Our target was a tRNA/rRNA methyltransferase SpoU type domain-containing protein from Bacteria candidate phyla, possibly just one domain of it, with this sequence: MRFIVILDNLRSAHNVGSIFRTADALGCEKIYLCGTTPTPSGASLSVTLKAGRELVKTALGAEKNIPWEYKKRISDPLKFLKKQNFQIIALEQDKNAIDIRRLKVKASGKIALVLGYEVKGVSKSVLKQCDKITEIPMFGKKESLNVAVAFGIVGYWIKLSERKE

We started from this 80-residue helical minibinder: DLEELRKKIEEKFEEYKKMFEEEVKEKGNLSKKEIENLIDKYIEDFIFEVYKENDMDEEEAEMFLEILFKRISELRRKYL

The site on the target was largely helical. It included H14, S18 and R21, then I100 and R101, and a stretch from A148 to K164, with loops supplying K104, I136, P137, F139, L145 and N146. The starting binder, our first baseline, had no reliable pose on the target. Every structure and effect you will meet here came from computation, and none from experiment.

The first trial was L68W, in the binder's third helix, and its predicted consequence for complex formation was a loss. Neither the leucine nor the much larger tryptophan version settled into a trustworthy pose, so contacts could not tell us why. We kept the starting design.

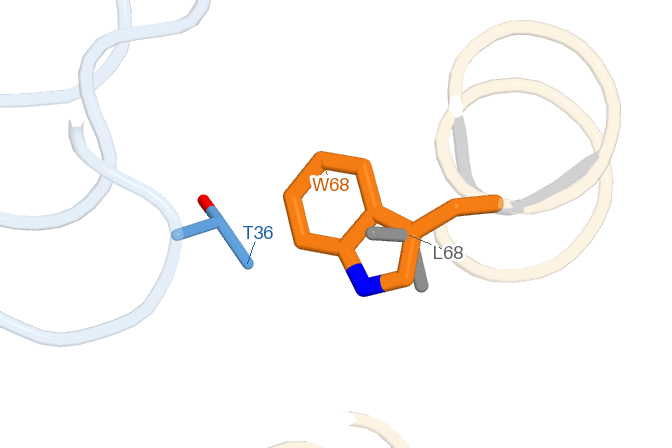
L68W near target T36, with the old binder laid onto the new pose, the old side chain in gray, the new one in orange and target residues in blue. Here and below, any dashes link polar atoms that lie close in one sampled model; the text follows the consensus of the predictions, so the two can differ.

Next door, with F69L, the complex was predicted to form far more readily. A convincing pose now appeared, with binder L69 resting against I136, P137 and F139, a hydrophobic patch on a target loop. Leucine is nonpolar like phenylalanine but smaller and more flexible, which may have let the helix seat itself there. F69L became the baseline.

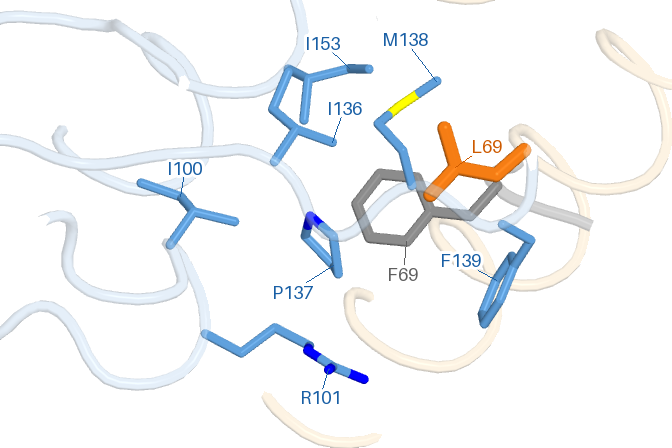
F69L with target I136, P137, M138, F139 and I153 among the residues around it.

Predicted binding with E62D worsened sharply. Binder E62, also in the third helix, had lain against target R101 and W157, and with aspartate the pose became uncertain. The replacement kept the charge and removed one methylene, so I would infer that the reach of glutamate mattered. We kept E62.

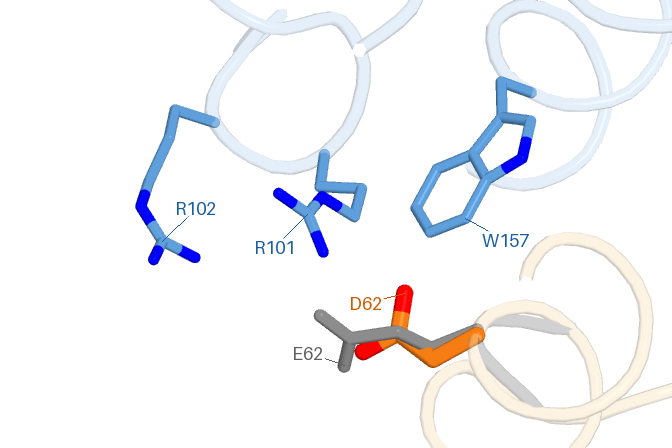
E62D beside target R101, R102 and W157, with the variant laid onto the earlier design's pose.

The R76L variant was, by prediction, a strongly affinity-reducing change. Near the end of the third helix, binder R76 had touched target S144 and made a hydrogen bond to its backbone. Leucine's side chain cannot donate such a bond, which may be why the variant had no dependable pose. The arginine stayed.

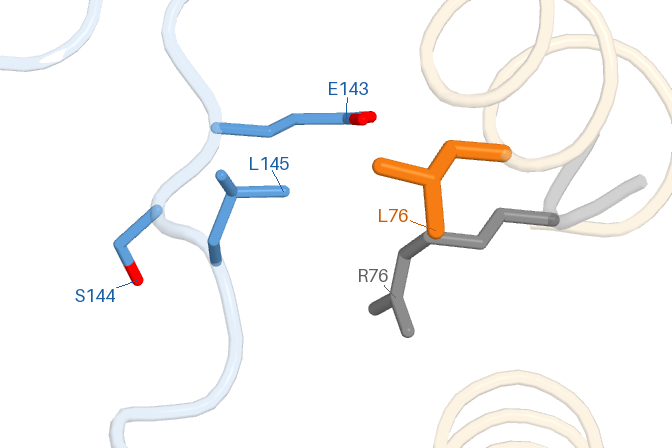
R76L alongside target E143, S144 and L145.

Back at position 68, L68D lowered predicted binding by a wide margin. In the baseline, binder L68 sat against target I153, and with aspartate the model could no longer place the binder with confidence. Burying a carboxylate against a hydrocarbon side chain costs it water and offers no partner in return, a likely explanation here. We kept the leucine.

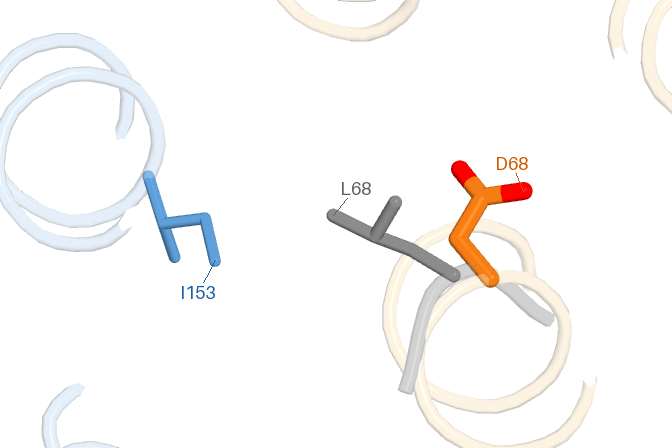
L68D and target I153, with the variant laid onto the earlier design's pose.

In the binder's second helix we tried Y51M, and the computed consequence for the complex was a loss. Binder Y51 had leaned on target Y156. Methionine still touched Y156 and also reached target L26, so an added neighbour did not guarantee a better design. Perhaps a flexible chain was a poor substitute for one aromatic ring against another. The baseline stood.

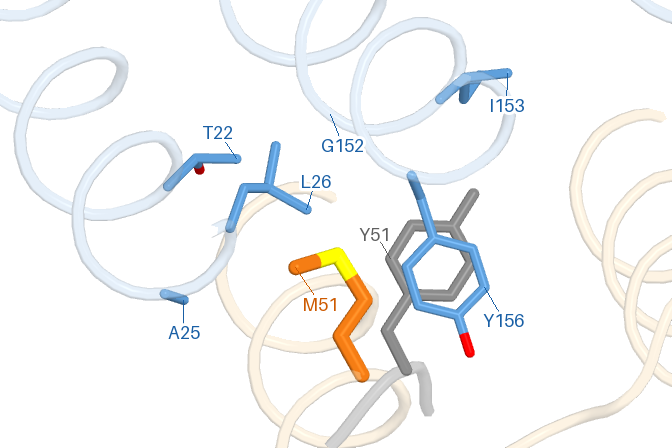
Y51M among target T22, A25, L26, G152, I153 and Y156.

When the same helix underwent F48A, the complex was expected to form much more readily. Binder F48 had pressed on target A25, whereas the alanine only grazed Y156. Elsewhere, binder N37 gained contact with target H14 and binder I47 with target Y156, while binder E44 gave up a hydrogen bond to target S18. My reading is that the bulky ring had kept the helix from its best fit, and that the benefit came through the neighbours. The baseline now carried both F69L and F48A.

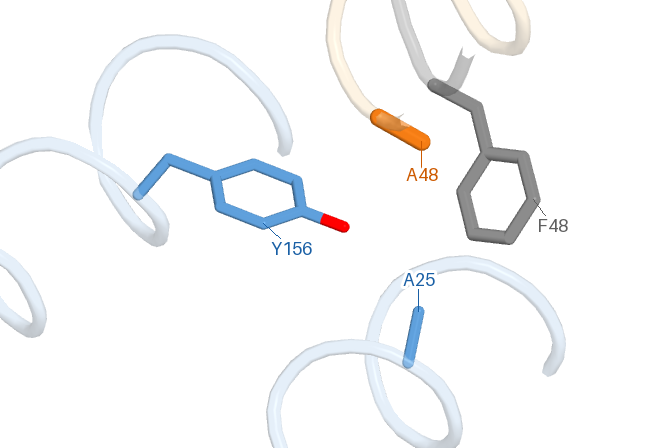
F48A with target A25 and Y156.

With L69I, modelled binding worsened greatly. Isoleucine kept the contacts with target I136 and F139 but traded P137 for M138, and farther away binder E58 lost its salt bridge to target K164. Leucine and isoleucine are isomers, so shape was the likely issue: isoleucine branches right beside the backbone, which restricts its packing and suits a helix less well. L69 stayed.

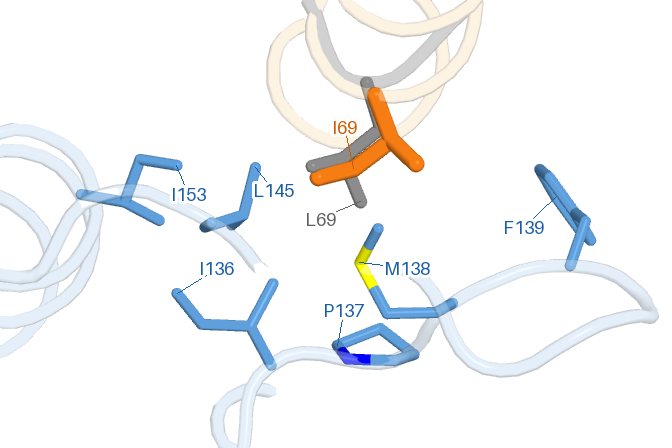
L69I surrounded by target I136, P137, M138, F139, L145 and I153.

We then tried Y51M on this newer baseline, where it was predicted to be a strongly affinity-reducing change. The methionine again touched target Y156, as the tyrosine had, this time with L160 as its other neighbour. It had now fallen short in both backgrounds, which strengthened the suspicion that hydrophobic contact alone could not stand in for tyrosine. We kept Y51.

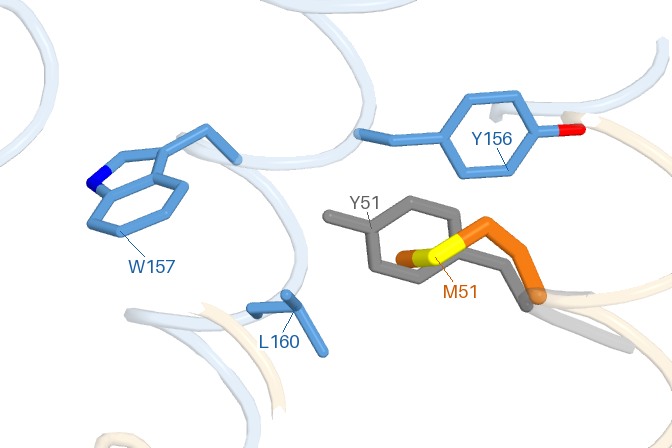
Y51M next to target Y156, W157 and L160.

In the loop between the binder's second and third helices, D57N kept predicted binding about steady. The aspartate had no consistent contact with the target, and the asparagine merely brushed L160 and K164. Binder E58 lost its salt bridge to target K164 at no evident cost, so that bridge alone probably did not account for the L69I result. The replacement was not carried forward.

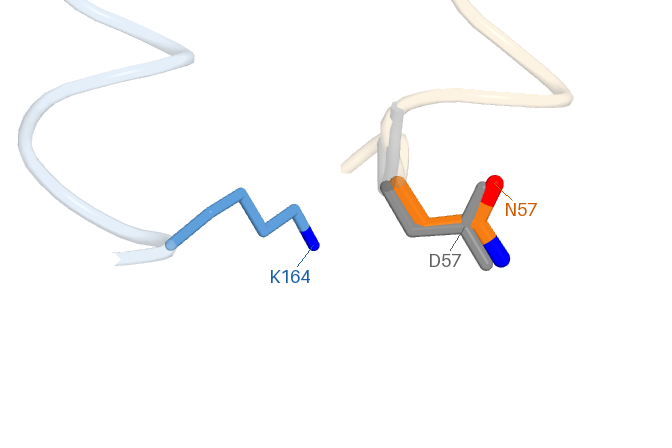
D57N and target K164.

In the same loop came D55N, and its modelled consequence for complex formation was no real difference. Aspartate and asparagine alike only skimmed target R163, and the bridge from binder E58 to target K164 again disappeared. You might have expected a negative charge near an arginine to matter, but this contact was apparently too marginal. The baseline did not change.

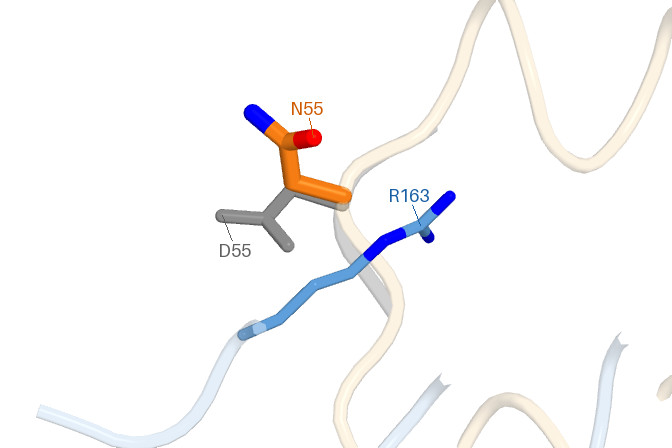
D55N and target R163.

With Y51K, the binder was predicted to form its complex far less readily. Where the tyrosine had rested on target Y156, the lysine variant gave no reliable pose at all. Like methionine, lysine lacks a ring, and it also brought a charge to a largely nonpolar surface. Either could have contributed, and we kept the tyrosine.

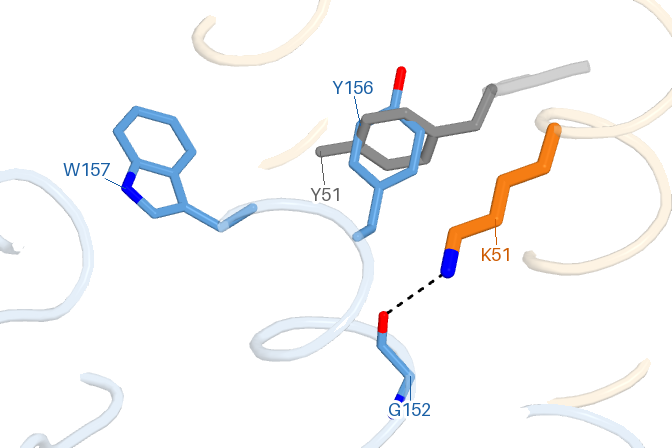
Y51K near target G152, Y156 and W157.

At the start of the third helix, predicted binding with E58D worsened. Binder E58 had formed salt bridges with target K104 and K164 while lying against W157. Aspartate retained only the K164 bridge, and elsewhere binder E44 lost its salt bridge to target R21. The shorter side chain presumably could not span the same partners, though the distant loss may have counted too. E58 stayed.

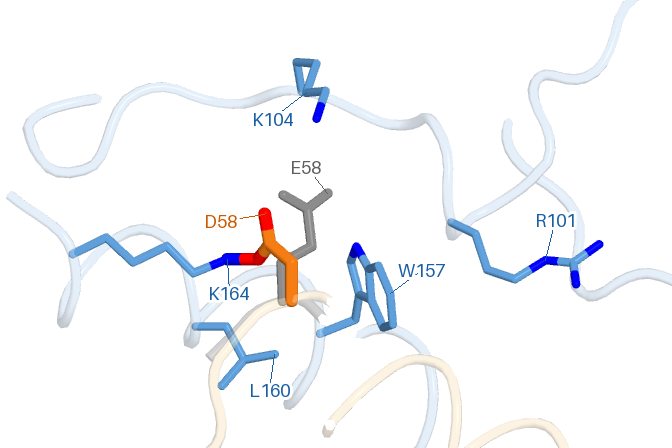
E58D among target R101, K104, W157, L160 and K164.

The L69F variant, which restored the original residue, was computed to be a strongly affinity-reducing change. The ring touched target I136, F139 and I153 but no longer P137, and binder L65 picked up contact with target W157. Both phenylalanine and isoleucine had thus lost P137 and fared badly, which suggested that leucine's particular shape fitted this loop. We kept L69.

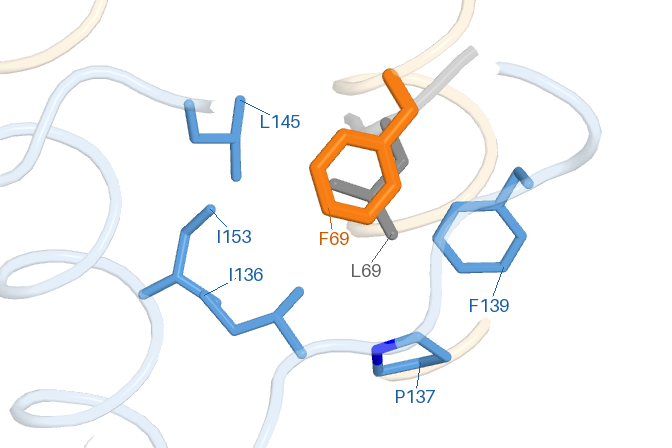
L69F with target I136, P137, F139, L145 and I153.

One helical turn along, I72V lowered predicted binding substantially. Binder I72 had been in firm contact with target L145, and valine hardly reached it. The two side chains differ by just one carbon, but hydrophobic packing works only at close range, so a small gap was a plausible cause of a large penalty. The isoleucine stayed.

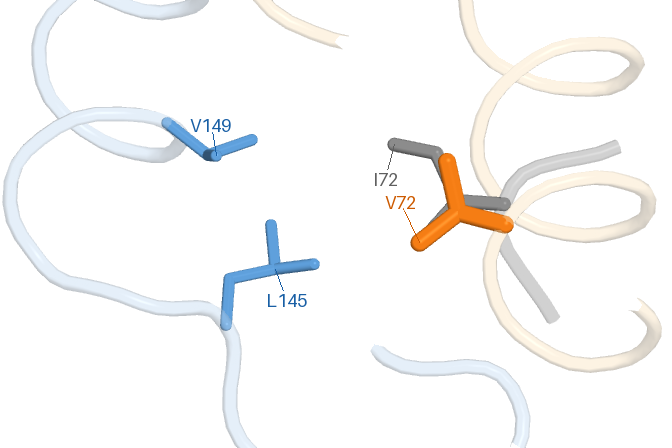
I72V beside target L145 and V149.

Returning to the second helix, we tried Y51L, and its predicted consequence for the complex was a large loss. The tyrosine's contact with target Y156 gave way to an uncertain pose. Leucine is uncharged and comfortable in a helix, so charge could not be the common problem at this position. Methionine, lysine and leucine all lacked the aromatic ring and its hydroxyl, and the contact with Y156 made the ring my preferred explanation. We kept Y51.

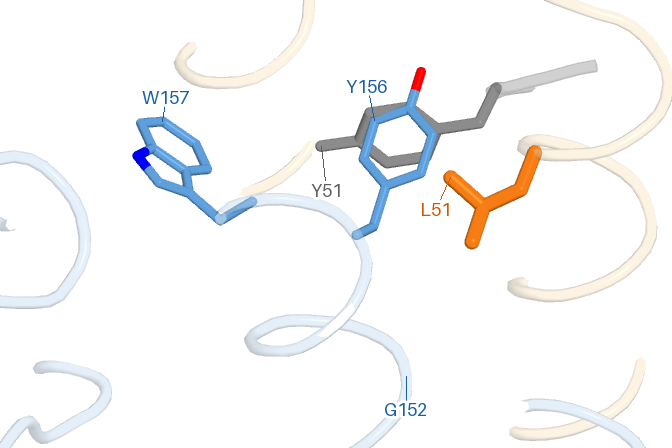
Y51L near target G152, Y156 and W157.

When the third helix underwent L65R, the complex was expected to form much less readily. Binder L65 had lain against target R101, and the arginine variant could not be placed with any confidence. An arginine such as R101 offers a hydrocarbon stem that leucine can cover, whereas a second arginine would probably bring like charges together. The leucine stayed.

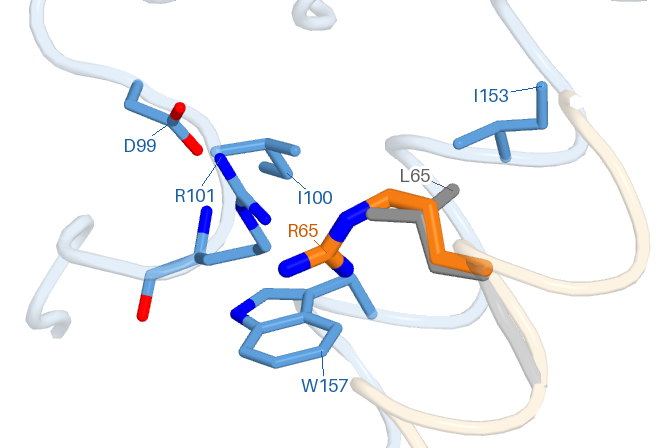
L65R among target D99, I100, R101, I153 and W157, with the variant laid onto the earlier design's pose.

At the head of that helix, E58I lowered modelled binding. Isoleucine touched target L160 and K164, but glutamate's salt bridges to K104 and K164 were gone, along with its contact with W157. Aspartate had offered the charge without the length, and isoleucine offered no charge, so the position seemed to need both. We kept E58.

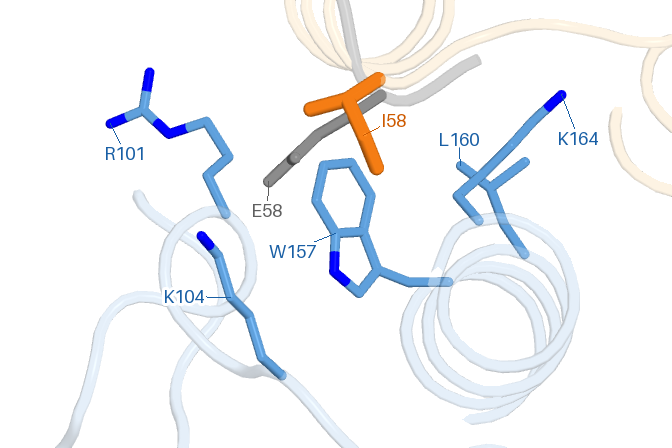
E58I with target R101, K104, W157, L160 and K164.

The best design overall therefore carried F69L and F48A. It had a confident modelled interface and was predicted to bind far better than the start. Here is its sequence: DLEELRKKIEEKFEEYKKMFEEEVKEKGNLSKKEIENLIDKYIEDFIAEVYKENDMDEEEAEMFLEILLKRISELRRKYL

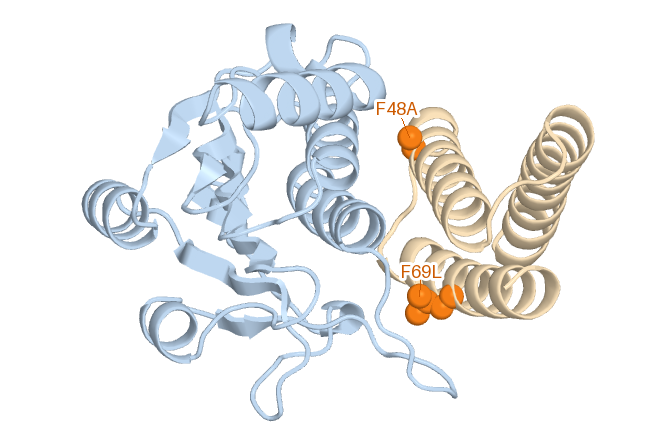
The whole final complex, with the target in pale blue, the binder in pale orange and the side chains that differ from the start as orange spheres.

So what did this target want from a binder? Along the third helix, the predictions favored closely fitted hydrophobic side chains: leucine at 69 against target I136, P137 and F139, isoleucine at 72 against L145, and leucines at 68 and 65 against I153 and R101. They also favored full-length glutamates, with binder E58 reaching target K104, K164 and W157, and binder E62 lying against R101 and W157. Arginine was preferred to leucine at 76, although that was tested before F48A and R76 was not among the final contacts.

On the second helix, the predictions favored tyrosine at 51 against target Y156 and a small residue at 48, where alanine accompanied a new contact between binder I47 and that same Y156. In the final model, binder E44 and D45 also formed salt bridges with target R21. Binder N37 met target H14, binder D40, I43 and E44 met target V149, and binder A61 met target W157, but none of those binder positions was varied.

The things to avoid, going by the predictions, were phenylalanine at 48 or 69, isoleucine at 69, a non-aromatic residue at 51, aspartate at 68, arginine at 65, loss of the charge at 58, and shorter side chains at 58, 62 or 72. Loop positions 55 and 57 each tolerated asparagine, but at the packed positions the predictions were sensitive to as little as one carbon or the placement of a branch.